Swapping residues in an antibody against a DUF3783 protein

The surface this antibody Fv covers on its target, a DUF3783 domain-containing protein, is built from helices, loops and a stretch of strand, with acidic side chains beside hydrophobic ones. All structures and outcomes here are computed, and none is a laboratory measurement.

Target sequence: MALVLYHVEDAAKEKQLSALCRELHLTARRLTNADRDRAVAALCGEKVNANVQKAPAGYKLPEVLIFSGFAGEMLDVFLAAYKKAGIAPIPLKAVHTEYNNKWSLYTLCEELRREHAAMLLRGSFGK

Starting Fv: VH: EVQLVESGGGLVQPGGSLRLSCAASGYTQLYYATHWVRQAPGKGLEWVARVLTFPGYISYNQKFKGRFTLSVDNSKNTAYLQMNSLRAEDTAVYYCARNRLKWWGQGTLVTVSS VL: DIQMTQSPSSLSASVGDRVTITCRSSQSLSSFFMLESVHWYQQKPGKAPKLLIYTVDKLKSGVPSRFSGSGSGTDFTLTISSLQPEDFATYFCSQGKNAPRTFGQGTKVEIK

Modelled complex:
């Protein structure tokens, strides 16, 4: 099942994102800060037995998109349609993989943040 | 089983035009891309463009901007590559491919010679 | 554009040899967060390329298990554990992280 897991800060952006997912026949699932200590696998509906690193007190999720169960070029379609719809960018994006399956949402977001920052410092984030 | 068949290649003079077709069968997924990749004789592979079959979004290698135009006819499960202002260096076998270049056609030869 | 540099450009080997082909990208391709990064193709004279390995290390269905892929960051490797007569071909790596998709220049594997 193709899922888009999301955390966004703006109700208007959430409405745009939900409409896009509906148009593309994708299931959208909202994440809240209550999910910060849950494994990515569990958020994607899998049964998982994993000890995950918990977020520090006061942690607040960044805006993030997580894609699970995408086949073929469906991710390319989503990203192109997102851009065409004019929705404000969400730089932190991840695919649910075997490598991050047992991470907490907190860990995934912080690794994404670090990867994104490294890309900006190298200037490799151009078009 | 996915099958891709290119057609429309041939001999053309410099400055001329040619339209290549990529007909596909056996593919049942709603969301995919058709890519064009070319190979000059004895040379490596060069990505030309791709179209996402829904909703028809296109991306070009900037090298070919303005000369090559990609289009689709979803009712015929066919993608087209219109090539204009052809030059000798455009001589190559042109392949279509799908699903992140997982499946390839047999290729069609384009020869640009005076 | 992301440049892909293959090494060696050609090699001669005997049936049964272990063959290693490397590919270096001008930018990091590995991510714990994205699936599409490096793919490997086999091409025989007069034929279209065939996908062998996708997403660094995943074997396409029907490809013999003697083929394997590995790597991360900027360095990637295709290995043929025991070369067979049908494996004499040209091999290409590719990246699909950024458009335009780009390919290495190829490694021709010839019979000794």
């Amino acid at each position: 099942m193709a899922l888009v897991l999301y955390h966004v800060e703006d109700a208007a952006k959430e409405k745009q994102l939900s409409a896009l997912c509906r148009e593309l026949h994708l299931t959208a699932r909202r994440l809240t800060n209550a999910d910060r200590d849950r494994a990515v696998a569990a958020l994607c509906g899998e049964k998982v037995n994993a000890n995950v690193q918990k977020a520090p007190a006061g942690y607040k999720l960044p805006e993030v998109l997580i894609f699970s169960g995408f086949a073929g070029e469906m991710l390319d379609v989503f990203l192109a349609a997102y851009k065409k719809a004019g929705i404000a960018p969400i730089p932190l994006k991840a695919v649910h993989t075997e490598y991050n399956n047992k991470w907490s949402l907190y860990t995934l977001c912080e690794e994404l943040r670090r990867e994104h920052a490294a890309m900006l410092l190298r200037g490799s984030f151009g078009k | 089983e996915v099958q891709l068949v290119e057609s429309g290649g041939g001999l053309v003079q410099p400055g001329g035009s040619l339209r290549l077709s990529c007909a596909a069968s056996g593919y049942t997924q709603l969301y995919y891309a058709t890519h064009w990749v070319r190979q000059a004789p004895g040379k490596g592979l060069e990505w030309v463009a791709r179209v996402l079959t829904f909703p028809g979004y296109i991306s070009y290698n900037q090298k070919f901007k303005g000369r090559f135009t990609l289009s689709v006819d979803n009712s015929k499960n066919t993608a087209y590559l219109q090539m204009n202002s052809l030059r000798a260096e455009d001589t190559a076998v042109y392949y279509c491919a799908r699903n992140r270049l997982k499946w390839w056609g047999q290729g069609t030869l384009v020869t640009v010679s005076s | 554009d992301i440049q892909m540099t293959q090494s060696p450009s050609s090699l001669s080997a005997s049936v049964g040899d272990r063959v290693t082909i490397t590919c270096r990208s001008s930018q990091s391709l590995s991510s714990f967060f994205m699936l599409e990064s490096v793919h490997w193709y086999q091409q025989k004279p007069g034929k279209a390329p065939k996908l062998l390995i996708y997403t660094v290390d995943k074997l396409k269905s029907g490809v013999p298990s003697r083929f394997s892929g590995s790597g991360s960051g900027t360095d990637f490797t295709l290995t043929i554990s025991s070369l067979q007569p049908e494996d004499f071909a040209t091999y290409f790596c590719s990246q699909g992280k950024n458009a335009p998709r780009t390919f290495g220049q190829g490694t021709k594997v010839e019979i000794k």

Numbering runs sequentially along each chain. Binder residues are marked VH or VL, and unmarked residues are the target's. Each step alters the baseline, the best design so far.

1. Q: VL Phe33 lies against Ala94, Trp103 and Leu112, and VL Met34 against Val95. Is binding enhanced by VL F33N with VL M34W?

A: No, it is predicted to be essentially unaltered, so the baseline stays. VL Asn33 hydrogen-bonds to Asn100, while VL Trp34 reaches Phe67, Leu75 and Leu79, perhaps offsetting the lost ring.

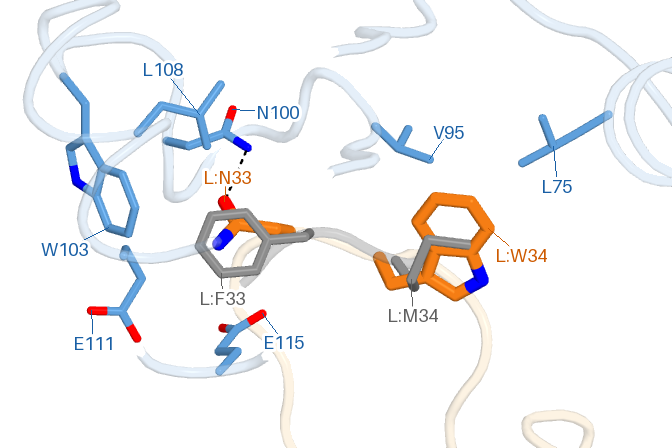
VL F33N and M34W near Leu75, Asn100 and Trp103, with old side chains gray, new ones orange and target residues blue. Throughout, dashed lines are the polar contacts of just the one model drawn; the text goes by what most predictions agree on, which may be fewer bonds.

2. Q: VH Ala33 hydrogen-bonds to Glu73 through its backbone, VH Tyr32 grazes Glu73, and VL Gln27 grazes Ser124. What would you expect from VH Y32L, VH A33H and VL Q27D?

A: Expect much weaker binding, likely; the swaps are dropped. No reliable pose emerges. Histidine may crowd Glu73, but its effect is not isolated.

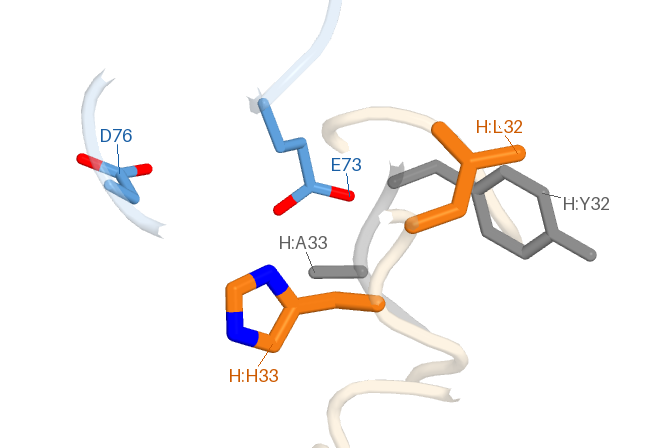
VH A33H and Y32L near Glu73 and Asp76.

3. Q: VH Arg100 hydrogen-bonds to Gly72 and Glu73 and pairs with Asp76; VL Leu35 touches Thr97. What is the impact of VH R100L with VL L35F?

A: Predicted binding strength decreases, and the baseline stands. The pose is uncertain, but leucine probably suits this acidic patch less than arginine does.

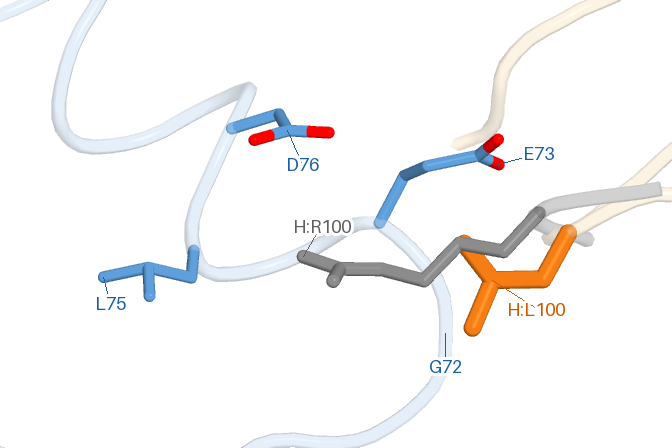
VH R100L near Gly72, Glu73 and Asp76.

4. Q: VH Ile58 makes no lasting contact, VL Phe33 rests on Trp103, and VL Leu35 on Thr97. Would VH I58K, VL F33L and VL L35I be a gain or a loss?

A: Neither one, as modelled, and none is kept. VL Leu33 moves to Phe67, VL Ile35 meets Leu75, and VL Phe32 takes over the backbone bond to Val95. The loop seems to trade one fit for a comparable one.

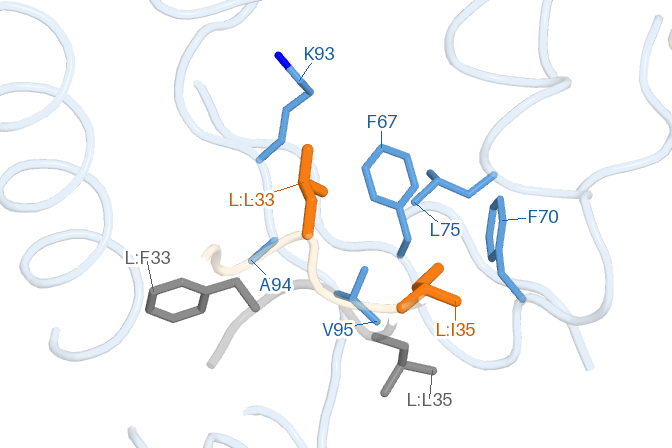
VL F33L and L35I near Phe67, Leu75 and Val95, with the old binder laid onto the new pose.

5. Q: VH Leu52 covers Asp76 and Val77, and VL Ser31 hydrogen-bonds to Glu115. Is binding enhanced by VH L52K with VL S31P?

A: No, predicted binding is greatly diminished, and both are discarded. Without a dependable pose, two possibilities are a costly buried lysine charge and a loop distorted by proline.

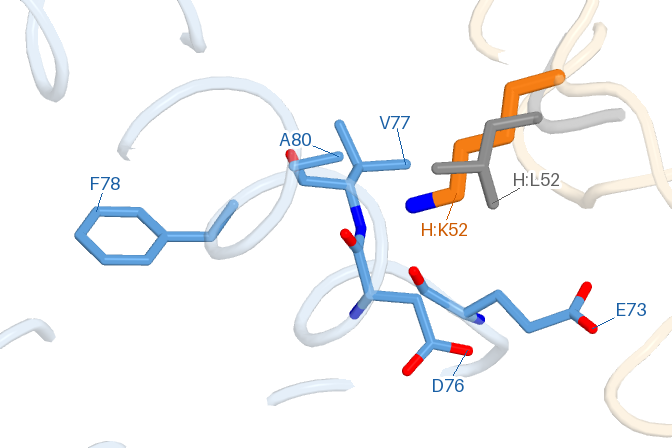
VH L52K near Asp76 and Val77, with the variant laid onto the earlier pose.

6. Q: VH Tyr31 hydrogen-bonds to the Leu24 backbone, VH Ala33 touches Glu73, and VH Phe54 touches Leu24. What would you expect from VH Y31F, A33G and F54W?

A: Expect roughly unchanged binding; the baseline holds. VH Phe31 loses the hydrogen bond but still covers Met74 and Val77, VH Gly33 keeps its backbone bond to Glu73, and VH Trp54 adds Glu23. Small losses and gains may cancel.

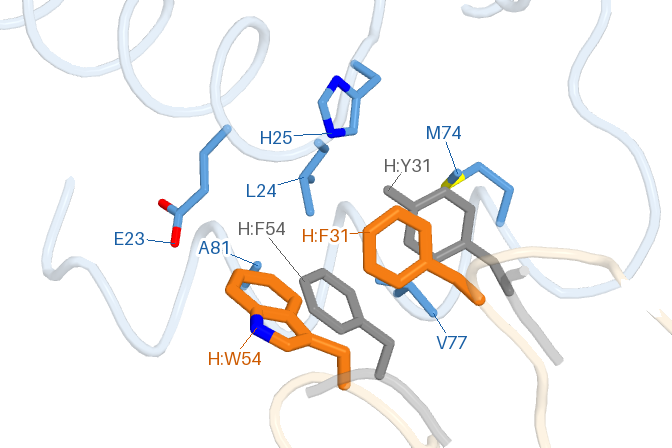
VH Y31F and F54W near Glu23, Leu24 and Met74.

7. Q: VH Pro55 brushes Val77, while VL Phe32 lies on Tyr99 and Trp103. How do VH P55V and VL F32L affect binding?

A: Predicted binding strength increases, giving a new baseline. VL Leu32 nestles among Trp103, Leu108 and Leu112, its backbone bonding to Val95 and Glu115. VH Val55 still only brushes Val77, so leucine's hydrophobic fit is the likelier cause, though untested alone.

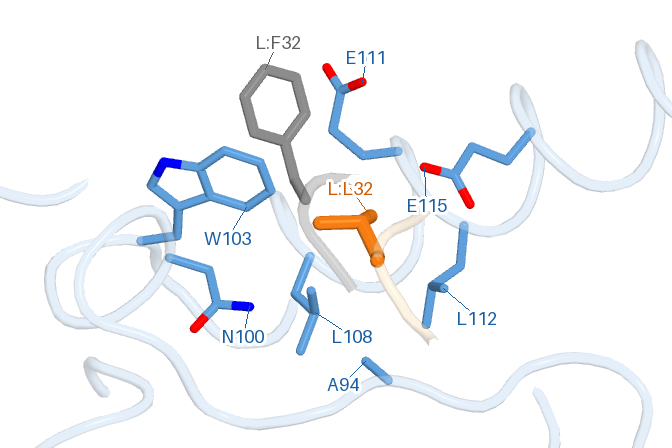
VL F32L near Trp103, Leu108 and Leu112.

8. Q: VL Phe33 now sits against Phe67, Leu75 and Leu79, VL Met34 skims Val95, and VH Gly56 has no stable partner. Would VH G56N, VL F33L and VL M34R be a gain or a loss?

A: A predicted gain, and all are kept. VL Leu33 stays on Phe67 and Leu75, VL Arg34 forms a salt bridge with Asp76, and VH Asn56 grazes Lys84, which now bonds to the VH Val55 backbone. These added polar links plausibly help.

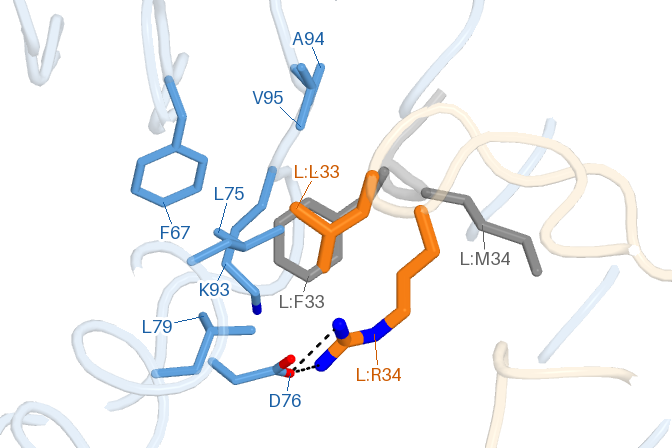
VL F33L and M34R near Phe67, Leu75 and Asp76.

9. Q: VH Tyr31 contacts Leu24, Met74 and Val77, while VL Ser30 just reaches Glu115. Is binding enhanced by VH Y31R with VL S30Y?

A: No, computed binding is essentially unaltered, so neither is adopted. VH Arg31 only skims Glu73, and VL Tyr30 skims Tyr99 and Glu115. The contacts do not explain why losing the VH tyrosine is tolerated.

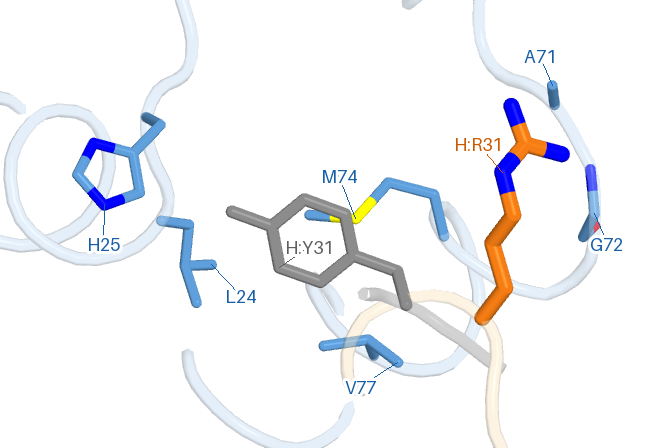
VH Y31R near Leu24, Met74 and Val77.

10. Q: VH Leu52 rests on Asp76 and Val77, and VH Tyr57 on Ala80 and Lys84. What would you expect from VH L52F with Y57R?

A: Expect far weaker binding, likely; the baseline remains. VH Phe52 keeps the same partners, but VH Arg57 approaches Lys83. Repulsion between positive charges is a plausible cause, although the ring's bulk may contribute.

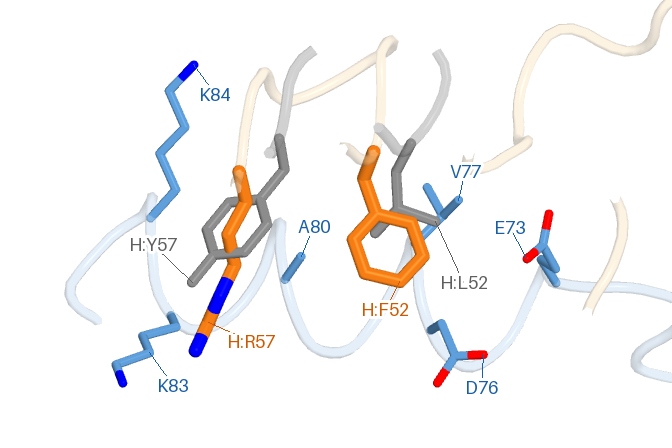
VH L52F and Y57R near Val77, Lys83 and Lys84.

11. Q: VH Leu52 touches Val77, VL Leu32 touches Trp103 and Leu112, and VL Leu33 touches Phe67 and Leu75. What is the impact of VH L52K, VL L32V and VL L33N?

A: Predicted binding strength decreases sharply, and all are dropped. No trustworthy pose results. Each swap shrinks a hydrophobic side chain or makes it polar; VH Lys52, shared with step 5, is suspect but never tested alone.

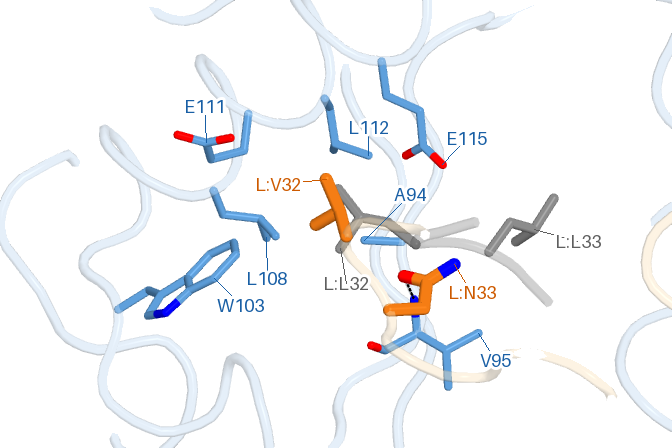
VL L32V and L33N near Val95, Trp103 and Leu112.

12. Q: VH Ala33 meets Glu73, and VH Tyr57 meets Ala80 and Lys84. Would VH A33G with Y57D be a gain or a loss?

A: Neither one in the prediction, so the baseline stays. VH Asp57 keeps both partners, VH Gly33 holds Glu73 by backbone alone, and VH Arg50 loses a salt bridge to Asp76. Attraction to nearby lysines may balance the losses.

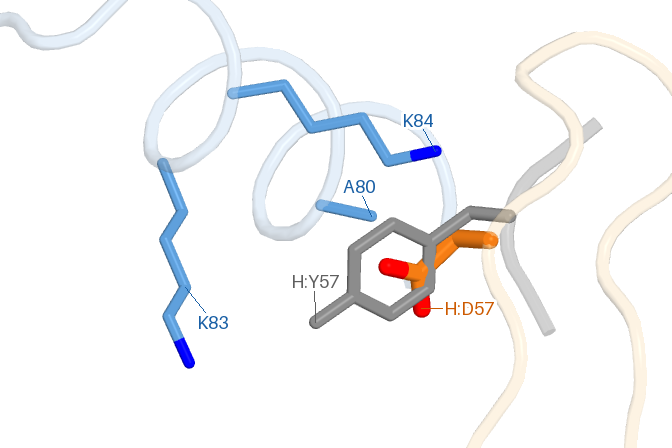
VH Y57D near Ala80, Lys83 and Lys84.

13. Q: VH Phe54 leans on Leu24, and VL Leu33 on Phe67, Leu75, Lys93 and Ala94. Is binding enhanced by VH F54S with VL L33I?

A: No, modelled binding is diminished, and neither is kept. VH Ser54 gives up Leu24, while VL Ile33 loses Phe67 and Ala94. Poorer hydrophobic packing at either site could be responsible.

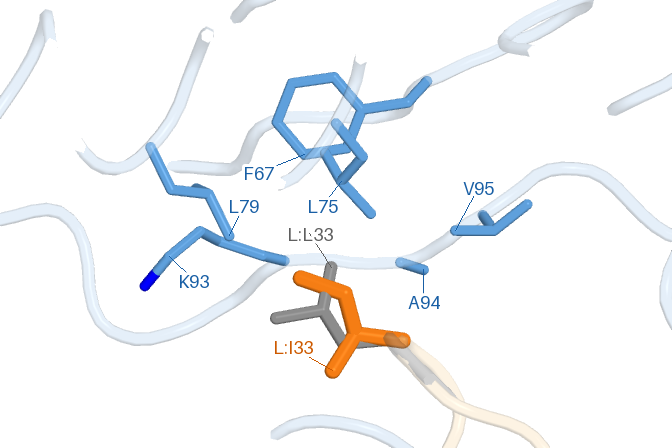
VL L33I near Phe67, Leu75 and Ala94.

14. Q: VH Tyr57 touches Ala80 and Lys84, and VL Leu35 touches Thr97. What would you expect from VH Y57D with VL L35P?

A: Expect stronger binding, probably; this becomes the baseline. VH Asp57 rests on Ala80, and VL Pro35 spans Val95 and Thr97, possibly steadying its loop. Compared with step 12, either proline helps or VH Gly33 masked a benefit of aspartate.

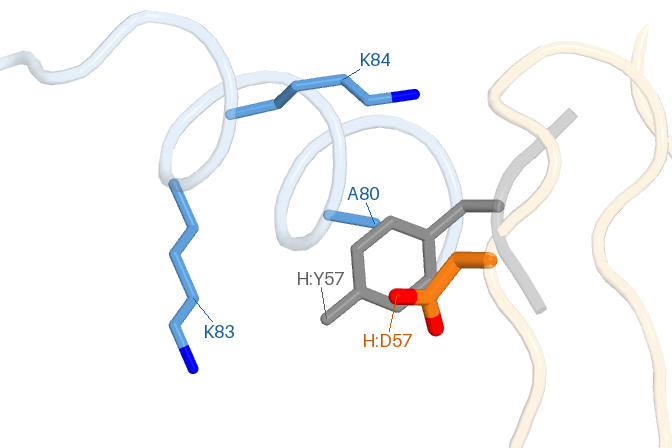
VH Y57D beside Ala80, Lys83 and Lys84.

15. Q: VH Asn99 lightly contacts Gly72 and Glu73, while VL Glu36 has no consistent contact. How do VH N99D and VL E36R affect binding?

A: Predicted binding strength increases, and both join the baseline. VH Asp99 remains peripheral, whereas VL Arg36 lies against Tyr99 and hydrogen-bonds to it. That new contact may explain the pair's gain.

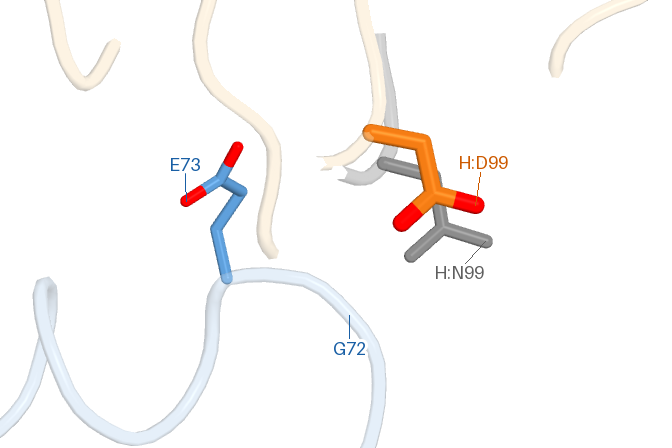
VH N99D near Gly72 and Glu73.

16. Q: VL Pro35 covers Val95 and Thr97, and VL Lys58 grazes Glu98. Would VL P35E with K58R be a gain or a loss?

A: A predicted loss, so both are dropped. VL Glu35 hydrogen-bonds to Thr97 but leaves Val95, and VL Arg58 pairs with Glu98. Losing proline's packing and rigidity may outweigh these polar additions.

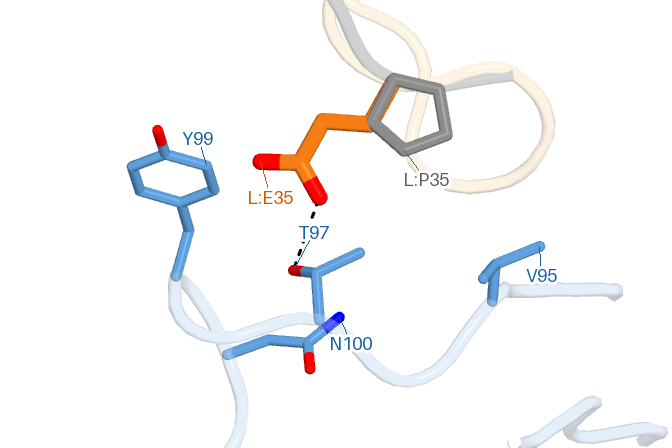
VL P35E near Val95, Thr97 and Tyr99.

The best design comes from step 15 and is predicted to bind far better than the start, with a confidently modelled interface. It carries VH P55V, G56N, Y57D and N99D, plus VL F32L, F33L, M34R, L35P and E36R.

Final Fv: VH: EVQLVESGGGLVQPGGSLRLSCAASGYTQLYYATHWVRQAPGKGLEWVARVLTFVNDISYNQKFKGRFTLSVDNSKNTAYLQMNSLRAEDTAVYYCARDRLKWWGQGTLVTVSS VL: DIQMTQSPSSLSASVGDRVTITCRSSQSLSSLLRPRSVHWYQQKPGKAPKLLIYTVDKLKSGVPSRFSGSGSGTDFTLTISSLQPEDFATYFCSQGKNAPRTFGQGTKVEIK

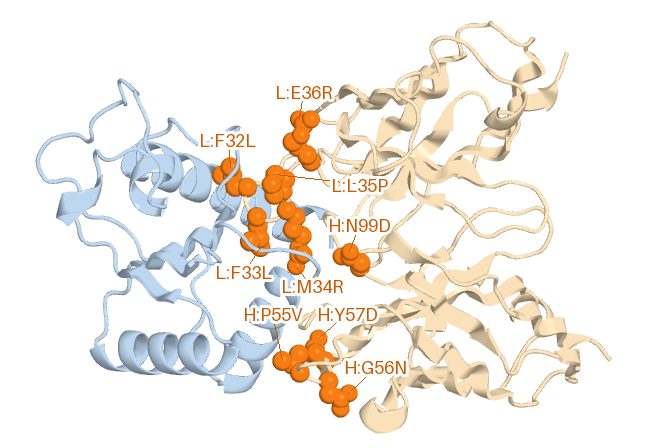
The final complex, with the target pale blue, the binder pale orange and side chains that differ from the start as orange spheres.

Against this target, the predictions favor a light-chain loop that combines hydrophobic fit with polar anchors: leucine at VL 32 against Trp103 and Leu112, leucine at VL 33 against Phe67 and Leu75, proline at VL 35 over Val95, and arginines at VL 34 and 36 for Asp76 and Tyr99.

On the heavy chain, they favor keeping small VH Ala33, hydrogen-bonding VH His35 and VH Arg100 around Glu73, with hydrophobic VH Leu52 on Val77 and VH Phe54 on Leu24. The backbone at VH 55 and 56 holds Lys84, and aspartate suits VH 57.

They disfavor variants with lysine or added bulk at VH 52, positive charge at VH 57, histidine at VH 33, leucine at VH 100, or trimmed hydrophobic contacts. Because the swaps came in groups, each single-position preference remains an inference.